The binder covered a surface of the DUF1893 domain-containing protein from Bacillota where a helix, strands and loops brought hydrophobic patches together with charged side chains. It was a nanobody (VHH), numbered here sequentially rather than by an antibody scheme.

Target sequence: MNQAMKKAKETFAQGNYTCVWCRDDELLTSKEAGLRPLLTRIREGKDLSGFYAADKIVGRAAAFLYVKLGAAGVYAPVMSRGAKELLAEYNIPAEADELTENIRNRQNTGLCPMECAVSSCGSPEAAYAAILEAIRKMQQK

Starting nanobody: QVQLVESGGGLVQVGGSLRLSCVVSGSESRLYSLGWYRQAPGKRREMVADIVGSSYTMYAGSVKGRFTISRDNAKKTSYLQMNNVKPEDTGVYYCRLDDFGAYWGQGTQVTVSS

Predicted complex (target, then binder):
């Protein structure tokens, strides 16, 4: 197992963070929910290429953002099959304890809003734009 | 609209046990992350325990071995079994649902008396 991936998983397992990223000896953490940790890093413009991530829940939306950020590997206790397939398409190793068919909405009637937003996207750039638009619409309600 | 309602708080003697419940309403989802947090007066809210998916559990070091988190998806409920409680466990306990955003309950007070 890569040493950075091991460190990210061990730090994540301590339970204080929603996601942990590690590259060499650099450790970055967040307690924010959902896609916010990833969106914050993209907005700040930091170069996080080559980091390994441990993240609570990874669907296709998160996977696209990990591709955009240049992740070297992703672990999640819960990951959708679509996310694992997407990460594989971009040659990013993906590990999960539990694979789910889809990340569902709270009513379990369909896909969650962010998964819907990226459902027809073919690139990380298109997915990022779709995610921002979906968030904008949700905030205006 | 999603609501989280905590119950089971109250007074408990040092070394005693207490079981907290968090009922999720307004959601039929699989509840991918259901956690418990606590806040003592003058301190930051801290994670106590979390259950992600069906079986991945996480515990703060201060409660590991004494507290157990579990979930009953049919009842849309998360439980926190608090055993061998200590004075430092005193605080307001909050349930958190973590999916695309954080949802919090209103909190339930736990007071550990000597």
């Amino acid at each position: 197992m890569n040493q950075a991936m091991k460190k990210a998983k061990e730090t994540f397992a301590q339970g204080n963070y929603t996601c942990v990223w590690c590259r060499d000896d650099e450790l970055l953490t967040s307690k924010e929910a959902g896609l916010r940790p990833l969106l914050t890093r993209i907005r700040e413009g930091k170069d996080l290429s080559g980091f390994y991530a441990a993240d609570k829940i990874v669907g296709r939306a998160a996977a696209f953002l990990y591709v955009k950020l240049g992740a070297a590997g992703v672990y999640a206790p819960v990951m959708s099959r679509g996310a694992k397939e997407l990460l594989a398409e971009y040659n990013i190793p993906a590990e999960a304890d539990e694979l789910t068919e889809n990340i569902r909405n709270r009513q379990n009637t369909g896909l969650c809003p962010m998964e819907c937003a990226v459902s027809s996207c073919g690139s990380p750039e298109a997915a990022y734009a779709a995610i921002l638009e979906a968030i904008r619409k949700m905030q205006q309600k | 609209q999603v609501q989280l309602v905590e119950s089971g708080g109250g007074l408990v003697q040092v070394g005693g046990s207490l079981r907290l419940s968090c009922v999720v309403s307004g959601s039929e989802s699989r509840l991918y992350s259901l956690g418990w947090y606590r806040q003592a007066p003058g301190k930051r809210r801290e994670m106590v325990a979390d259950i992600v998916g069906s079986s991945y559990t996480m515990y703060a070091g201060s409660v590991k071995g004494r507290f157990t988190i579990s979930r009953d998806n049919a009842k849309k409920t998360s439980y926190l079994q608090m055993n061998n409680v200590k004075p430092e466990d005193t605080g307001v306990y909050y349930c958190r649902l973590d999916d695309f955003g954080a949802y919090w309950g209103q909190g339930t007070q736990v007071t550990v008396s000597s």

All structures and binding effects below were computed, and none was measured. Each design was built on the incumbent, the best design up to that point. Residues belong to the nanobody unless marked as the target's.

## Design 1: D50Q and M58Y

What happened to predicted binding with D50Q and M58Y was that it fell sharply. In CDR2, D50 had formed a salt bridge with target K56, and M58 had rested against target F12. The variant had no reliable pose, so neither the lost charge nor the added ring could be singled out.

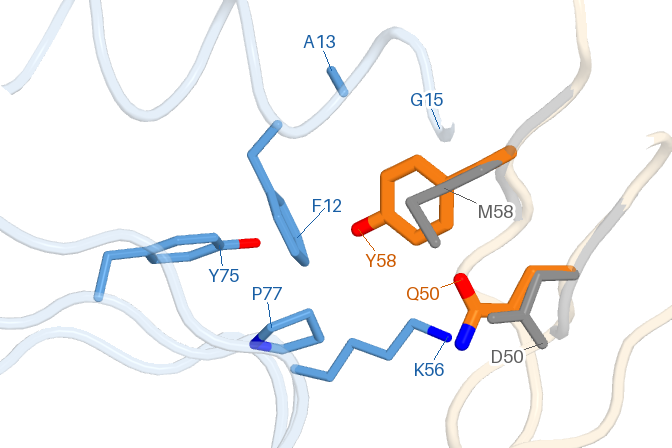
M58Y and D50Q overlaid on the earlier pose, with old side chains gray, new ones orange, and target residues including F12 and K56 blue. Each close-up shows one of several predicted models, with close polar atoms joined by dashes; only those that persist from model to model count as bonds in the text.

## Design 2: S54E and M58F

What the S54E, M58F variant did to modelled binding, relative to the incumbent, was reduce it greatly. S54 in CDR2 had hydrogen-bonded to target E98, which a glutamate might repel. Phenylalanine also replaced flexible methionine beside target F12, but the variant could not be placed with confidence.

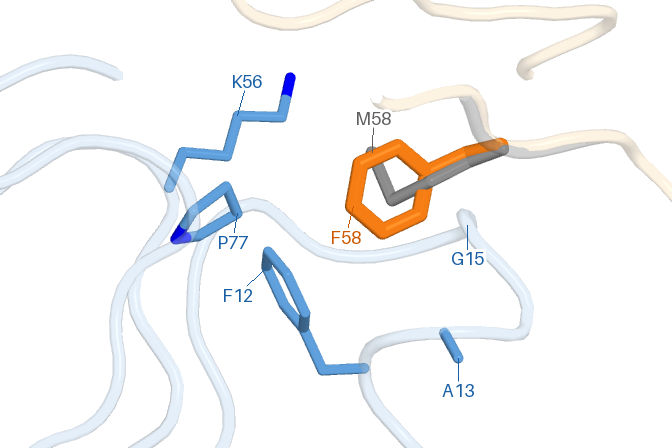
M58F overlaid on the earlier pose, near target F12, A13 and G15.

## Design 3: Y56I and D99L

Basically, Y56I with D99L pushed predicted binding far downward. The Y56 ring in CDR2 had lain against target F12 and P77, while D99 in CDR3 only grazed target G34 and R106. Isoleucine may have been a poor substitute for a flat ring, though no dependable pose showed this.

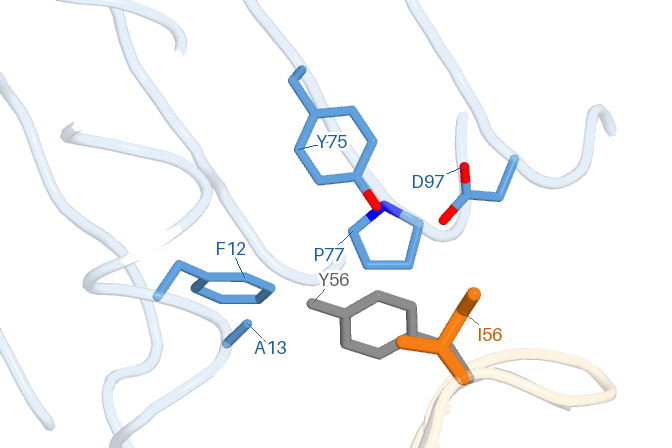
Y56I beside target F12, Y75 and P77.

## Design 4: S29D and Y56I

With S29D and Y56I, computed binding went down steeply. S29 in CDR1 had touched target R106, where aspartate could in principle pair with the positive charge. The new pose was uncertain, but another loss involving Y56I cast suspicion on removing the ring.

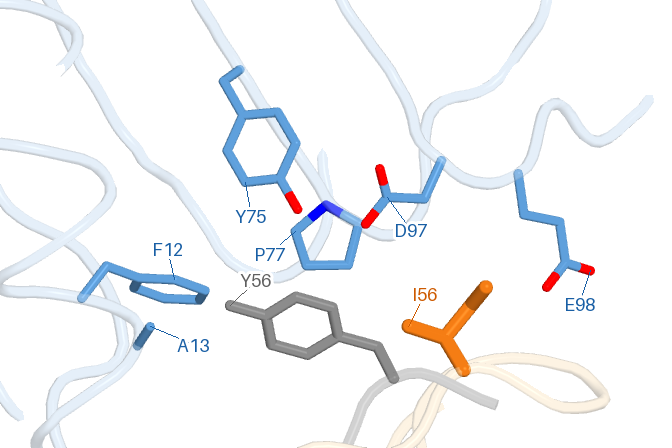
Y56I with target F12, P77, D97 and E98.

## Design 5: G53K and Y56G

The G53K, Y56G variant greatly reduced expected binding. Glycine at 56 left no side chain to cover target F12 and P77, and lysine added bulk where G53 had skimmed target V78 and E98. Either could have disturbed CDR2, and no trustworthy pose emerged.

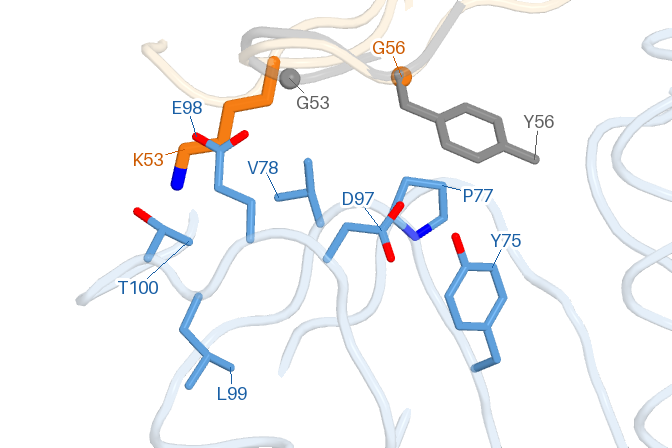
Y56G and G53K overlaid on the earlier pose, near target P77, V78 and E98.

## Design 6: D98G and F100Y

Together, D98G and F100Y pushed predicted binding downward. In CDR3, D98 had made a salt bridge with target K56, and F100 had nestled against target C112 and M114. Losing the charge or adding a hydroxyl to that hydrophobic contact might have been costly, but the new contacts were unresolved.

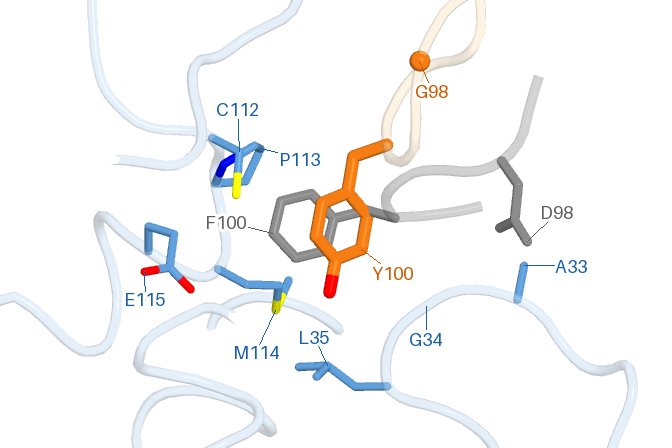
F100Y and D98G near target G34, C112 and M114.

## Design 7: Y56L and D98E

What happened to modelled binding with Y56L and D98E was that it dropped a long way. Leucine kept position 56 hydrophobic, and glutamate kept the charge that had paired with target K56. Shape or reach therefore seemed to matter at one or both sites, although the pose was unreliable.

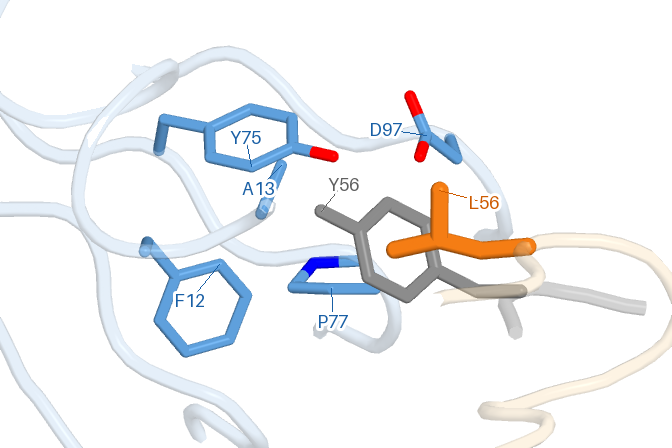
Y56L beside target F12, Y75 and P77.

## Design 8: Y56W and A102K

What Y56W and A102K did to predicted binding was cut it severely. Tryptophan offered target F12 and P77 a larger ring, while lysine added length and charge where A102 in CDR3 had brushed target A33. No convincing pose resulted; keeping an aromatic at 56 was not enough in this pairing.

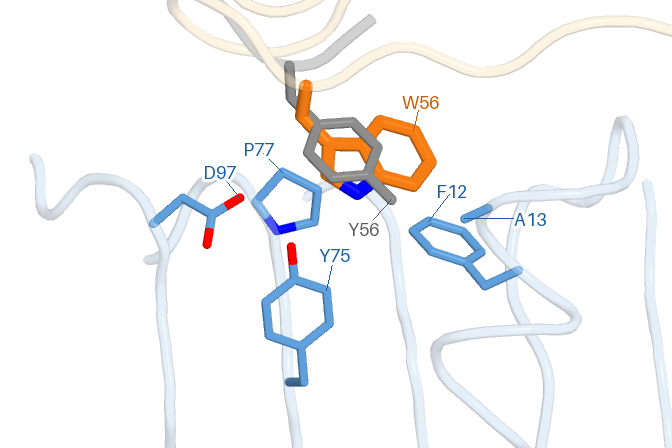
Y56W near target F12, A13 and P77.

## Design 9: S54Y and D99N

Basically, S54Y and D99N drove computed binding far downward. D99 had made little contact, so a plausible cause was that tyrosine could not reproduce the small serine's hydrogen bonding to target E98. Without a credible pose, this remained an inference.

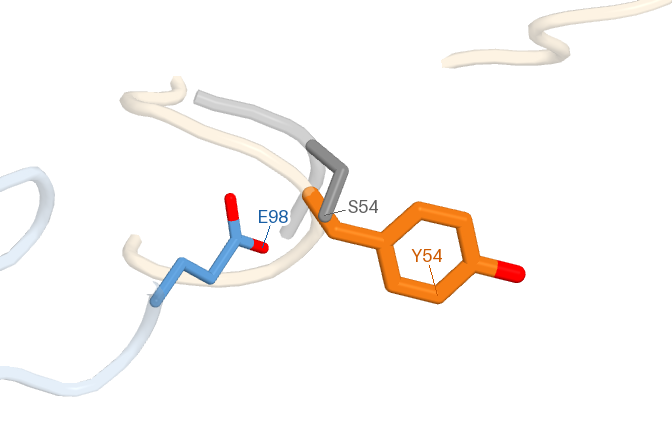
S54Y beside target E98.

## Design 10: R30V and M58R

What happened to predicted binding with R30V and M58R was that it rose sharply. Where methionine had simply leaned on target F12, R58 hydrogen-bonded to the backbone of target F12, G15 and Y17 and lay against target F12, A13 and N16. Arginine probably suited the carbonyls exposed where this helix ended, despite the nearby positive charge of target K56.

In CDR1, R30 had scarcely reached target T100, whereas V30 sat against target R104 and N108. Y32 moved its hydrogen bond from the backbone of target N102 to that of target R104, Y37 gained one to target N16, and D50 lost its salt bridge. Neither change was tested alone, and both were carried forward in the new incumbent.

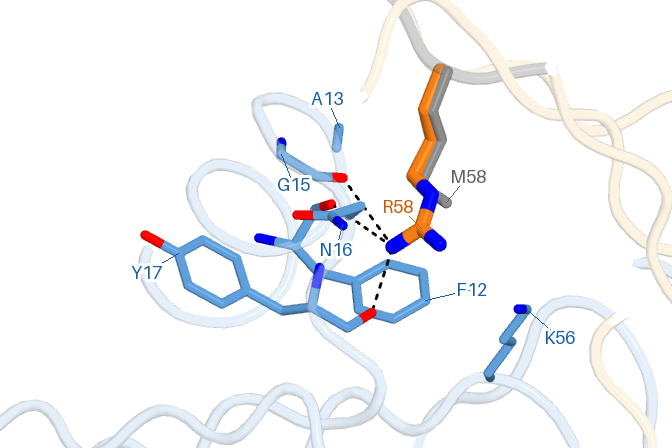
M58R among target F12, G15, N16, Y17 and K56.

## Design 11: V30L and V52M

What the V30L, V52M variant did to modelled binding was essentially nothing. M52 in CDR2 kept valine's contacts with target K56 and P77 and added target F12, but L30 had no stable contact. E28 gained a backbone hydrogen bond with target R106 and contact with target Q107, while Y37 lost its bond to target N16. Gains and losses may have cancelled, and the incumbent stayed.

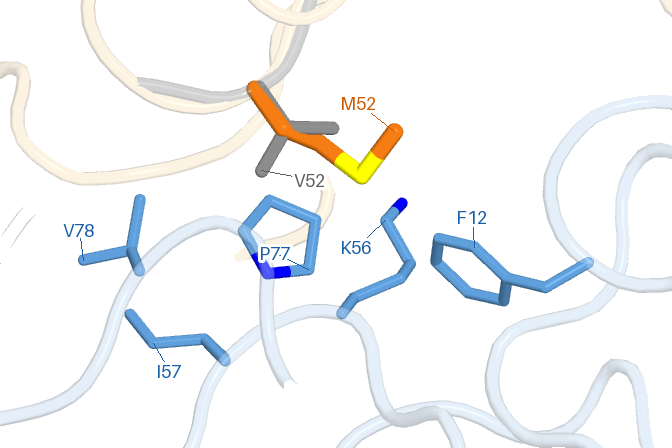
V52M near target F12, K56 and P77.

## Design 12: V30W and R58V

V30W with R58V pushed expected binding steeply downward. V58 touched only target G15, with none of arginine's hydrogen bonds, and W30 traded target R104 and N108 for a glancing contact with target E98. The D50 salt bridge returned and E28 bonded to the backbone of target R106, evidently without compensating.

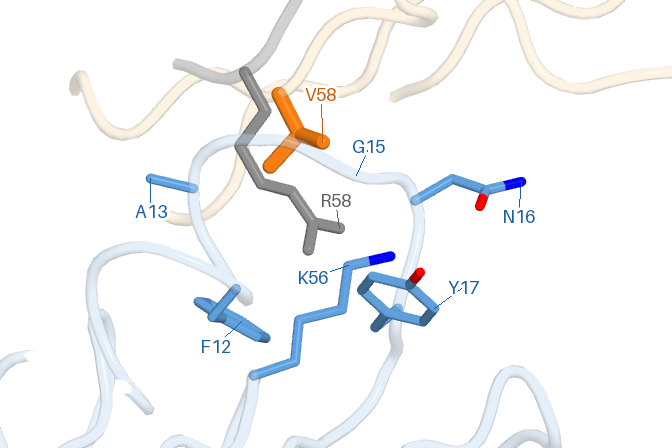
R58V near target F12, G15 and Y17.

## Design 13: R58H and D98E

With R58H and D98E, predicted binding went down heavily. Histidine likely lacked the reach for arginine's bonds to the target backbone, and the longer glutamate may have fitted poorly against target K56. The pose was too uncertain to check either idea.

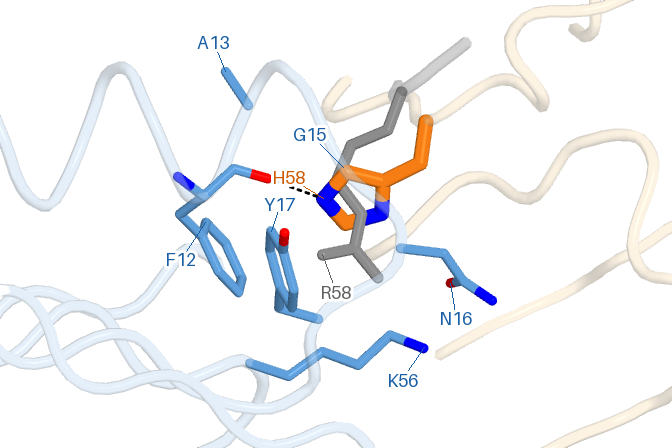
R58H near target F12, G15, Y17 and K56.

## Design 14: V52L and L97E

What the V52L, L97E variant did to computed binding, relative to the incumbent, was improve it. L52 reached target F12 while retaining target K56 and P77. In CDR3, L97 had made no lasting contact, but E97 formed a salt bridge with target R106. That arginine also gained packing from L31 and a hydrogen bond from the G101 backbone, and R58 no longer sat close to target K56.

M52 had also reached target F12 without a net gain, which hinted at a role for E97, but no design isolated it. Both changes joined the incumbent.

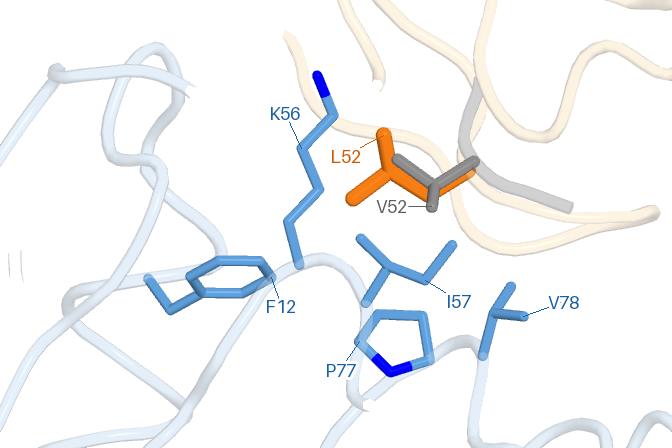
V52L near target F12, K56 and P77.

## Design 15: R58F and D99S

Basically, R58F and D99S sent modelled binding far downward. Phenylalanine could not supply the hydrogen bonds that R58 made to the backbone of target F12 and Y17, while D99 had only skirted target G34 and K56. Losing arginine seemed the likelier cause, though the variant had no reliable placement.

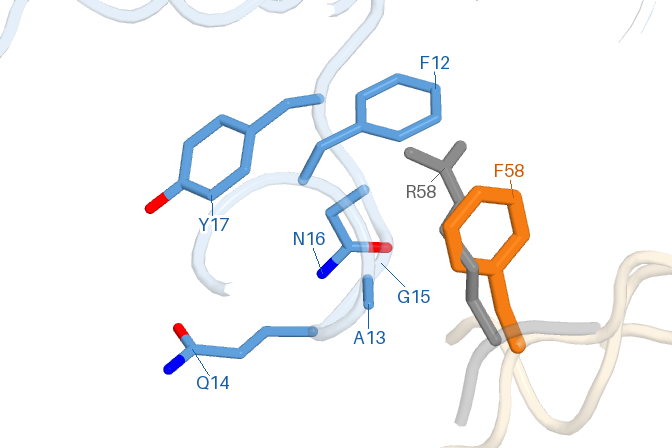
R58F beside target F12, G15 and Y17.

## Design 16: S33D and F100L

What happened to predicted binding with S33D and F100L was that it went down. In CDR1, D33 replaced serine's hydrogen bond to target K56 with a salt bridge. However, F100 had pressed against target I103 and C112, and L100 merely grazed target P113.

CDR1 contacts also shifted: E28 and S29 gained backbone bonds to target R106, while V30 and L31 lost their hold on it. The lost packing or this rearrangement may have outweighed the new charge pair.

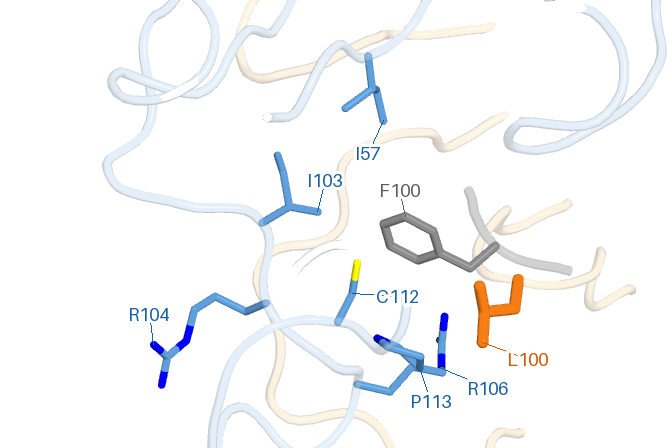
F100L near target I103, C112 and P113.

## The final design and what the target favored

The best design overall was design 14, which carried R30V, V52L, M58R and L97E. It had a confidently modelled interface and was predicted to bind far better than the start.

Final nanobody: QVQLVESGGGLVQVGGSLRLSCVVSGSESVLYSLGWYRQAPGKRREMVADILGSSYTRYAGSVKGRFTISRDNAKKTSYLQMNNVKPEDTGVYYCREDDFGAYWGQGTQVTVSS

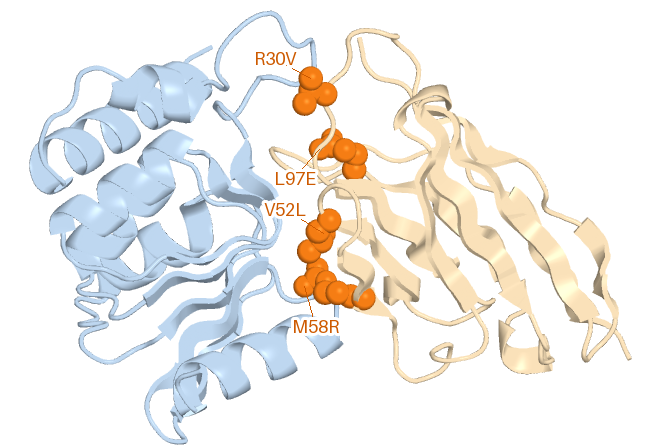
The whole final complex, with the target pale blue, the binder pale orange and the side chains that differ from the start as orange spheres.

Around target F12 and P77, the predictions favored leucine at 52 and tyrosine at 56 for packing, with arginine at 58 to bond to the neighboring target backbone. They favored acidic partners for the target's positive charges, D98 for target K56 and E97 for target R106, and small hydrogen-bonding serines at 33 and 54. Compact V30 and aromatic Y32 and F100 covered the target loop around R106.

The predictions argued against replacing Y56 or R58, enlarging S54, or altering D98 or F100. Every design that did so fared worse, although always with a second change present. They also cautioned against chasing salt bridges alone, since an added charge pair did not rescue designs that gave up packing or backbone hydrogen bonds elsewhere.